Designing a minibinder against the ATP synthase epsilon chain

The starting design was a 71-residue minibinder with two helices, modelled against the ATP synthase epsilon chain from Bacillota.

Target sequence: MPKGLKGKDDMRIRVIVPNGMVLEREALKITAPGTEGFFQVLPRHVSSSWSLRQGVLTVLGEDGEEHMAIDEGFLVKQDDLVIVTCLRAMRGESLETLLESVDRSFRETEEKEQQLKEVLVKLETETLKSFMDLG

Starting design: SMEELYGWARWYLELNNLLKAYEIIREELDADDDADDDDRREVQRKIDEVKAEIEEAKGEILREAEELANQ

In silico complex, binder last:
């Protein structure tokens, strides 16, 4: 017997960073690092949005939990669709390893320079010309 | 200052990603003939709001870059 013709008690989560989608799957429960603390999203939660701080996103599916380290961003739920946007995301094998990666990797000065360079490229030639004249 | 420029640049990137999220949601609502028109309008309002915030952040980045160029 099929498990039902539609996923009425689950959600579909997509995790998106500036250069693409890093995860798309079903979710029974999502635990996310909100700016005011960790929070959980269930399928019947009303449509809402939250600000995220850097931390670990946990997605519970039928086969167990999956963890992902994320940088600052947003979680937007509309009906059963959940979109997480963040500046960086990193998949890992364990929660502890991901927590260590978040604490070290997302705070380094080189990351700030890379993010600024990406913004300047997006803002077109005028911004780059002004910035290059600094040197 | 460079710290202010970094702050606005991060915010600009965050807003562009948030815009992507709302645009994806809007496309899903547009593809669903049964979707509530009130939901479509509310999501479009959010898109318009984020676009305005993006333009503000862009202006702040350019202002900070100009200040640094004059130091």
């Amino acid at each position: 017997m099929p498990k039902g013709l539609k996923g009425k008690d689950d959600m579909r989560i997509r995790v998106i960073v500036p250069n693409g989608m890093v995860l798309e799957r079903e979710a029974l429960k999502i635990t996310a690092p909100g700016t005011e603390g960790f929070f959980q999203v269930l399928p019947r939660h009303v449509s809402s949005s939250w600000s995220l701080r850097q931390g670990v996103l946990t997605v519970l599916g039928e086969d167990g939990e999956e963890h992902m380290a994320i940088d600052e961003g947003f979680l937007v739920k509309q009906d059963d669709l959940v979109i997480v946007t963040c500046l960086r995301a990193m998949r890992g094998e364990s929660l502890e390893t991901l927590l260590e990666s978040v604490d070290r990797s997302f705070r380094e000065t080189e990351e700030k320079e890379q993010q600024l360079k990406e913004v300047l490229v997006k803002l077109e030639t005028e911004t780059l010309k002004s910035f290059m004249d600094l040197g | 200052s460079m710290e202010e420029l970094y702050g606005w640049a991060r915010w600009y990137l965050e807003l562009n990603n948030l815009l992507k999220a709302y645009e994806i949601i809007r496309e899903e609502l547009d593809a669903d003939d049964d979707a509530d028109d009130d939901d479509r309008r509310e999501v479009q309002r959010k898109i318009d709001e984020v676009k305005a915030e993006i333009e503000e952040a862009k202006g702040e980045i350019l202002r900070e870059a100009e200040e640094l160029a004059n130091q």

The binder's first helix made most of the contacts. Its early turns lay against a target helix bearing Leu116, Val119 and Leu123, and its later turns crossed strands bearing Phe74, Val76 and Ile83. The second helix contributed a few further contacts. All structures here were computed, and every effect on binding was judged from a predicted interface rather than measured. Each mutant was built from, and compared with, the best design so far, called the baseline.

1. The first mutant combined L13F and A21Y and was predicted to impair binding. Binder Leu13 had rested against target Gln115 and Val119, and binder Ala21 against target Ile83. Both replacements put aromatic rings at sites already in contact, so crowding was plausible, although the mutant could not be placed reliably enough to tell.

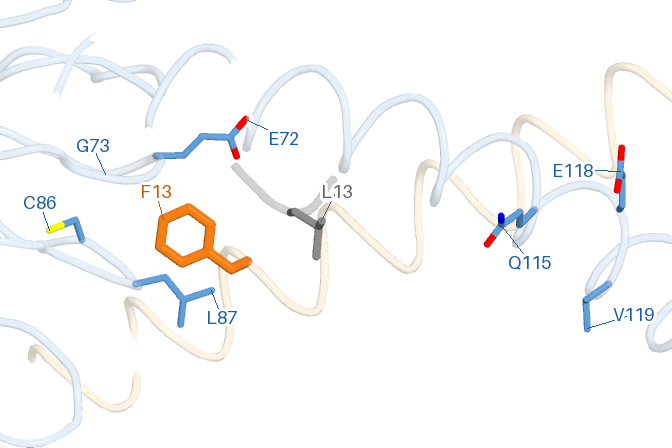
L13F near target Leu87, Gln115 and Val119, with the old side chain gray, the new one orange and target residues blue. In every panel, a dashed line is a polar contact in that particular model; the text follows the consensus of the predictions, so the two can differ.

2. With N16L and A21Q, predicted affinity decreased. Binder Asn16 had only grazed target Lys122, whereas Ala21 had sat against target Ile83. The new arrangement was uncertain, but a longer, polar glutamine may have fitted poorly where a methyl group had met a hydrophobic surface.

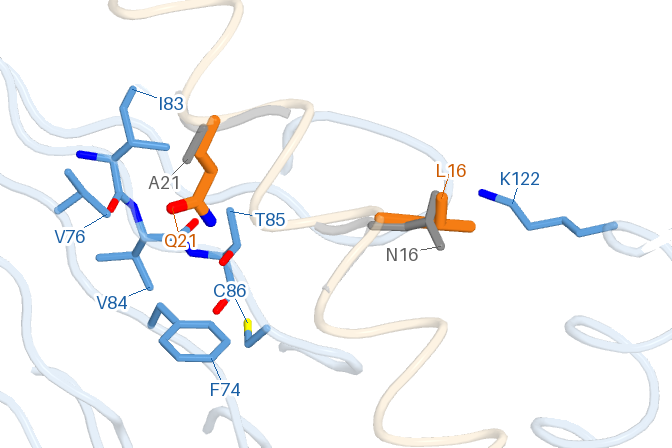
A21Q and N16L, overlaid on the earlier design's pose, with target Ile83, Thr85 and Lys122.

3. L13I together with K20D was predicted to impair binding severely. No dependable binding geometry emerged. Isoleucine branches closer to the backbone than leucine, which may have spoiled the fit against target Gln115 and Val119. Aspartate also reversed the charge of binder Lys20, which had lightly brushed target Ile16, Val17 and Pro18.

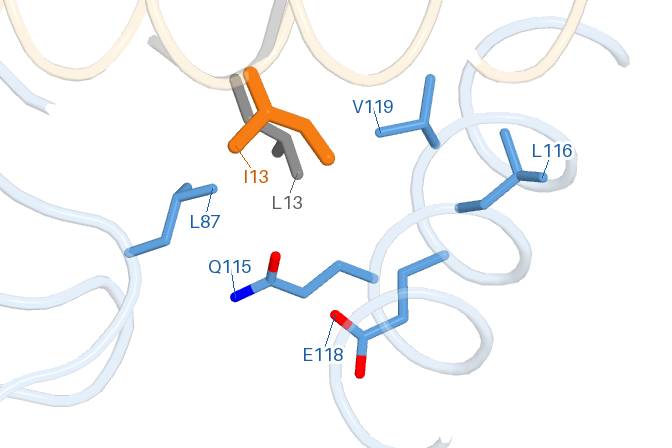
L13I beside target Leu87, Gln115 and Val119.

4. The pair I25N and A69V brought a large decrease in predicted affinity. Binder Ile25 had nestled among target Val76, Gln78 and Ile83, while Ala69, on the second helix, had touched target Leu134. The mutant's position was unresolved. Asparagine probably covered the strands poorly, though a cost from the bulkier valine could not be excluded.

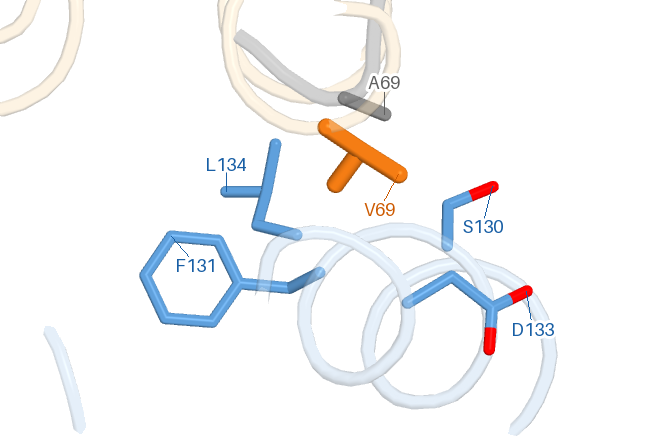
A69V, superimposed on the earlier design's pose, near target Phe131 and Leu134.

5. Predicted affinity fell with A9M and Y12E. Both binder positions had faced the target helix, Ala9 meeting Leu116 and Val119, and Tyr12 meeting Val119, Lys122 and Leu123. The model did not settle on a placement. Methionine may have needed too much room, or glutamate may have been a poor substitute for a ring on this largely nonpolar surface.

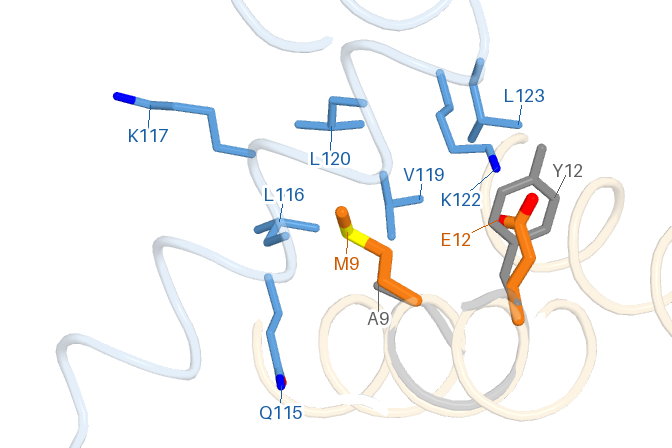
A9M and Y12E, laid over the earlier design's pose, with target Leu116, Val119, Lys122 and Leu123.

6. A mutant carrying R10H and E28Q was predicted to impair binding greatly. Binder Arg10 had formed salt bridges with target Asp71 and Glu72, and binder Glu28 with target Arg14. Histidine is short and mostly uncharged, and glutamine is neutral. Losing both charge pairings was a likely cause, but there was no trustworthy pose to confirm it.

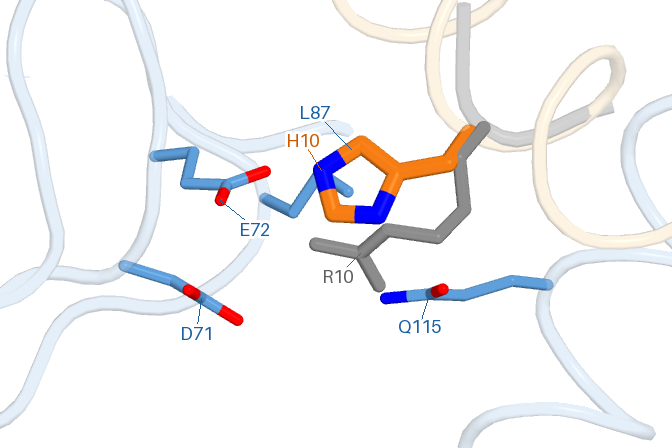
R10H with target Asp71, Glu72 and Leu87.

7. With E14I and Y22W, predicted affinity increased greatly. Binder Glu14 had touched target Leu87 but held a negative charge near target Glu72. Isoleucine removed that repulsion and made nonpolar contact with target Glu72, Phe74 and Leu87. Binder Trp22 lay against target Val76, as tyrosine had. The contacts suggested a larger role for Ile14, though neither replacement was tested alone. Both were carried forward in the new baseline.

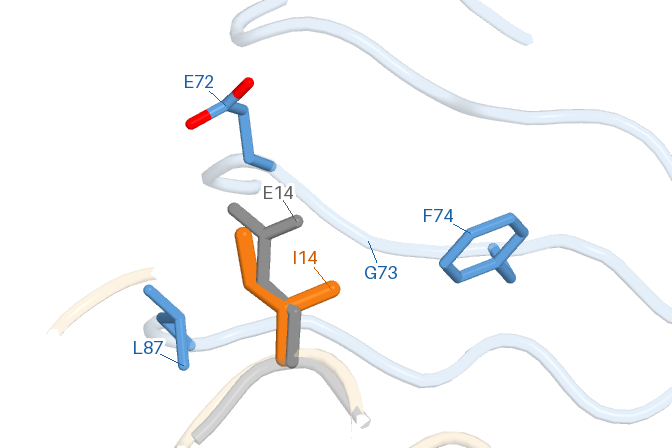
E14I among target Glu72, Phe74 and Leu87.

8. K20P and A21E were predicted to impair binding sharply. In the baseline, binder Lys20 donated a hydrogen bond to the backbone of target Pro18. Proline cannot do this and tends to disrupt helices, while glutamate brought a charge to the site facing target Ile83. Either might explain why the complex could no longer be modelled with confidence.

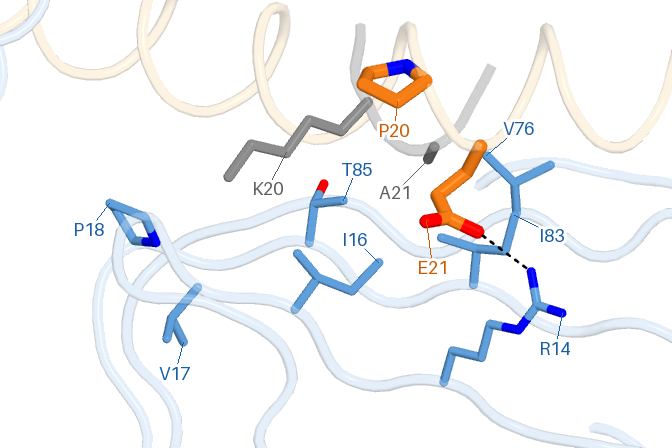
A21E and K20P with target Ile16, Pro18 and Ile83.

9. A large drop in predicted affinity followed Y12R and L18M. Binder Tyr12 had covered target Val119 and Leu123, but arginine found no lasting partner. Binder Met18 kept leucine's contact with target Phe74. The binder shifted, gaining some contacts on the strands while its Tyr6 and Ala9 lost contacts on the target helix. This suggested that the tyrosine at position 12 had helped to anchor that end.

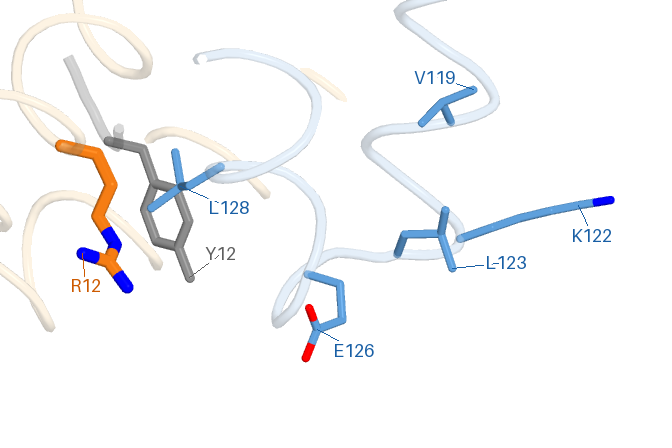
Y12R near target Val119, Leu123 and Glu126.

10. Pairing R10K with L18M was predicted to impair binding. Binder Arg10 had bridged target Asp71 and Glu72, touched Leu87 and hydrogen-bonded to Gln115. Lysine retained only the Glu72 salt bridge, perhaps because its single amino group cannot engage as many partners as arginine's broad tip. Binder Met18 still met target Phe74, but nearby contacts rearranged, so it may have shared in the loss.

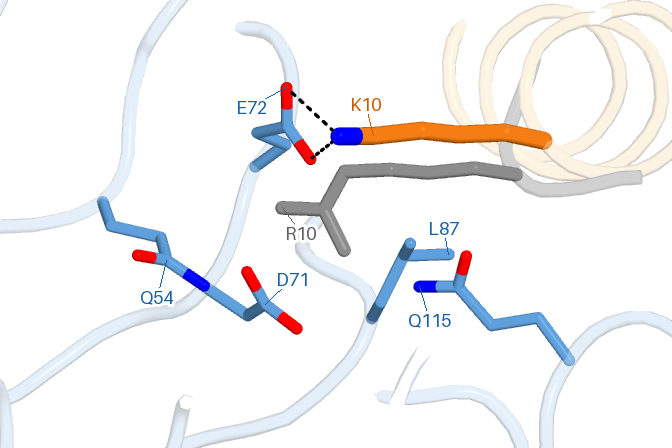
R10K with target Asp71, Glu72, Leu87 and Gln115.

11. Predicted affinity decreased steeply with I24V and E66M. Binder Ile24 had pressed against target Ile83, whereas valine, one carbon smaller, only skimmed target Arg14 and Ile83. Binder position 66 had no persistent target contact before or after. Poorer filling at position 24 was therefore the more evident explanation, although an indirect effect of methionine remained possible.

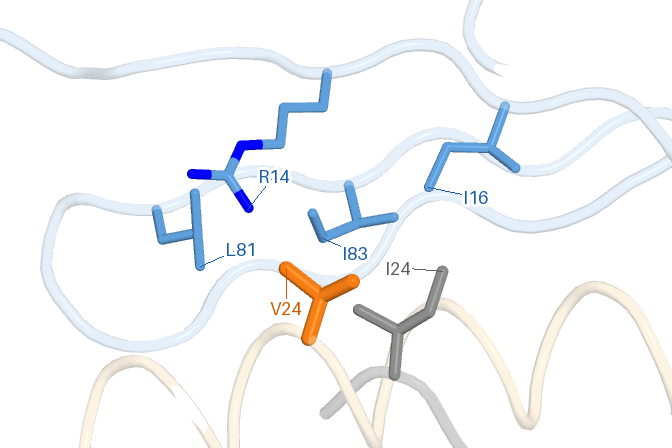
I24V beside target Arg14 and Ile83.

12. A21S with I24F was also predicted to impair binding greatly. Binder Ser21 stayed against target Ile83, and Phe24 reached target Arg14 and Leu81 as well as Ile83. However, binder Glu28 lost its salt bridge to target Arg14, and binder Lys20 lost its hydrogen bond. The ring may have disturbed these pairings, or serine's hydroxyl may have suited the nonpolar site poorly.

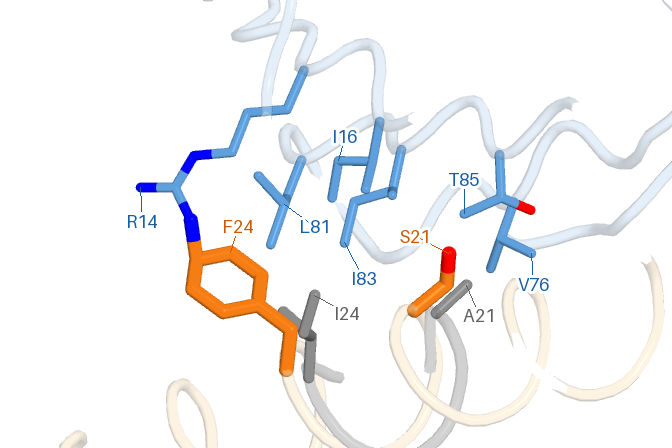
I24F and A21S with target Arg14, Leu81 and Ile83.

13. For Y6F and I14T, predicted affinity was far lower. Without tyrosine's hydroxyl, binder Phe6 kept target Glu113 and Leu116 but lost Lys112. The smaller, more polar Thr14 kept target Phe74 but lost Glu72 and Leu87. Since threonine is uncharged, this hinted that position 14 needed nonpolar bulk as well as relief from repulsion, though the two replacements could not be separated.

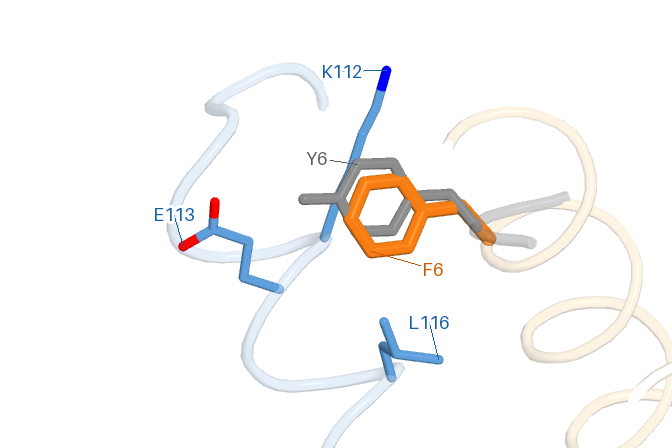
Y6F with target Lys112, Glu113 and Leu116.

14. A9P and R10Y were predicted to impair binding heavily. The binder's placement became uncertain. Proline probably distorted the helix where Ala9 had met target Leu116 and Val119, and tyrosine could not reproduce the salt bridges from binder Arg10 to target Asp71 and Glu72.

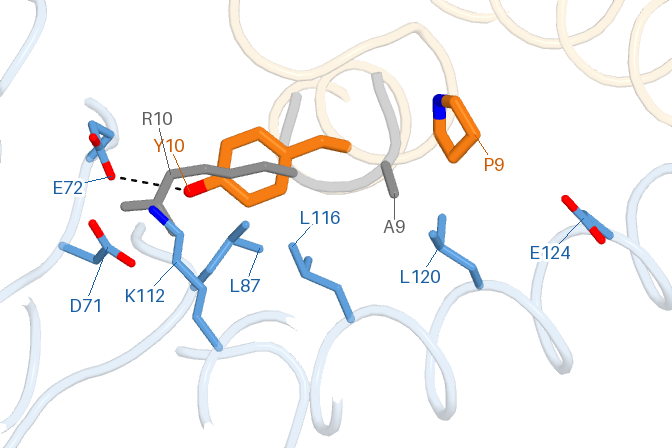
R10Y and A9P with target Asp71, Glu72, Leu87 and Leu116.

15. With N17S and K20Q, predicted affinity was essentially unchanged. Binder Asn17 had touched target Pro18 and Thr85 and hydrogen-bonded to the Cys86 backbone. Serine instead concentrated on Thr85, with hydrogen bonds that included a backbone one. Binder Gln20 gave up lysine's bond to target Pro18 and only brushed Ile16. Gains and losses may have balanced, and the baseline was kept.

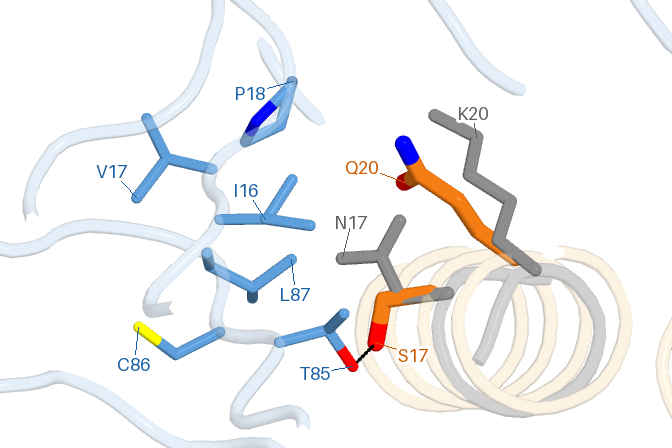
N17S and K20Q with target Ile16, Pro18, Thr85 and Cys86.

16. The combination of Y12M and I24V greatly decreased predicted affinity. No reliable complex was obtained. Flexible methionine may have covered target Val119 and Leu123 less well than tyrosine, but valine had already accompanied a large loss in mutant 11 and might have accounted for this one too.

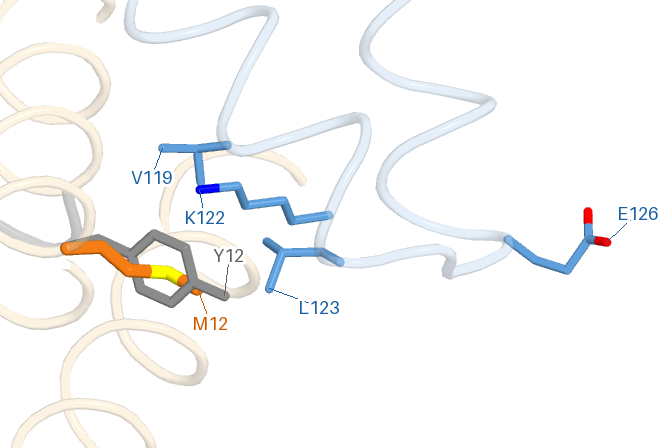
Y12M near target Val119, Lys122 and Leu123.

17. Y12F with A21E was predicted to impair binding substantially. Here too the geometry was in doubt. Phenylalanine preserved the ring that had faced target Val119 and Leu123, whereas glutamate again put a charge at the site opposite target Ile83. The result therefore could not establish whether tyrosine's hydroxyl mattered.

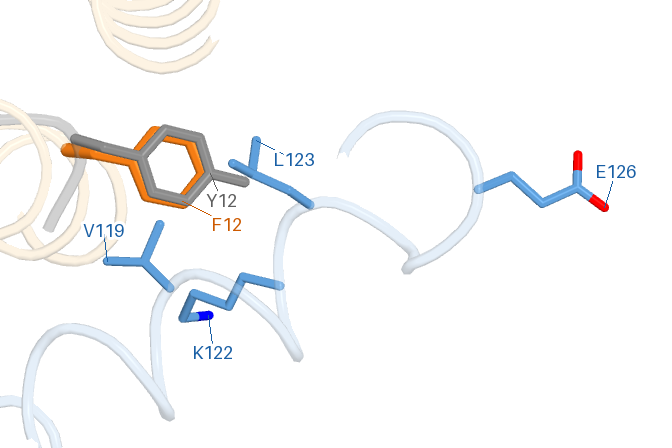
Y12F near target Val119, Leu123 and Glu126.

18. K20R together with A65L was predicted to improve binding. Binder Lys20 had hydrogen-bonded to the backbone of target Pro18. Arginine, with more donor groups, bonded to the backbones of both Val17 and Pro18 and lay against target Ile16. On the second helix, Leu65 reached target Leu120, where alanine had made no stable contact. Either could have helped, and both entered the baseline.

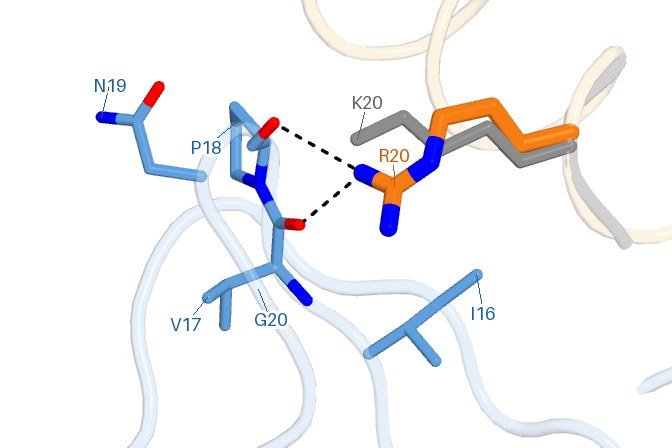
K20R with target Ile16, Val17 and Pro18.

19. With N16E and N17G, predicted affinity increased. Binder Gly17 exchanged asparagine's contacts for a backbone hydrogen bond to target Thr85, perhaps because removing the side chain allowed a closer approach. Binder Ile14 gained contact with target Glu72, and binder Glu28 with target Leu81. Binder position 16, which had barely reached target Lys122, now placed a like charge near target Glu126, so its contacts did not explain the gain. Both replacements were kept.

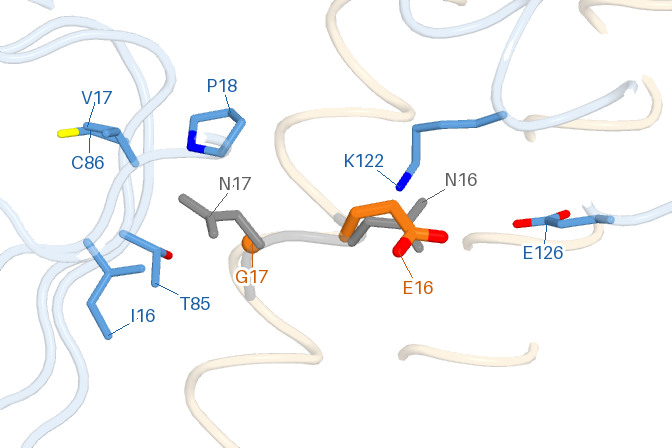
N17G and N16E with target Thr85, Cys86, Lys122 and Glu126.

Mutant 19 was the best design overall, carrying E14I, N16E, N17G, K20R, Y22W and A65L. Its predicted affinity was far above that of the starting design, and its interface was modelled with confidence. Binder Arg20 still touched target Ile16, although its backbone hydrogen bonds and the Leu65 contact were no longer evident.

Final design: SMEELYGWARWYLILEGLLRAWEIIREELDADDDADDDDRREVQRKIDEVKAEIEEAKGEILRELEELANQ

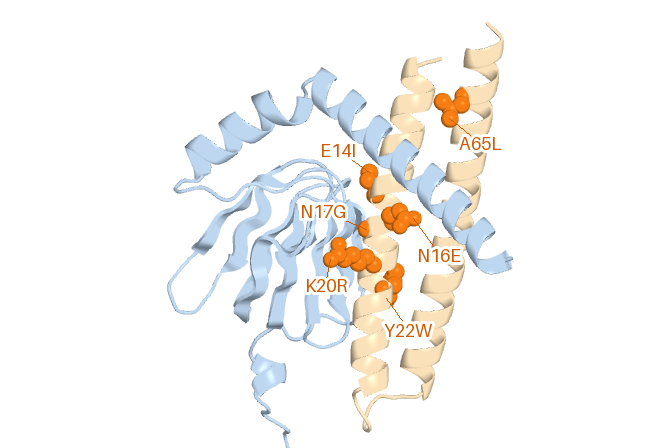
The whole final complex, with the target pale blue, the binder pale orange and side chains that differ from the start as orange spheres.

Because replacements came in pairs, the preferences at single positions remained inferences. Along the target's Leu116, Val119 and Leu123, the predictions favored keeping binder Tyr6, a small Ala9, Tyr12 and Leu13. Over target Phe74, Val76 and Ile83, they favored a fitted hydrophobic surface of binder Ile14, Leu18, Trp22, Ile24 and Ile25, with alanine at position 21. Among the charges, they favored binder Arg10 opposite target Asp71 and Glu72, and binder Glu28 opposite target Arg14. A small residue at binder position 17 suited target Thr85, and arginine at position 20 suited the region around target Ile16.

The predictions argued against an acid at binder position 14, proline within the first helix, larger or polar side chains at position 21, and either shrinking or enlarging Ile24. Overall, they favored nonpolar side chains sized to their sites, with the salt bridges around them preserved.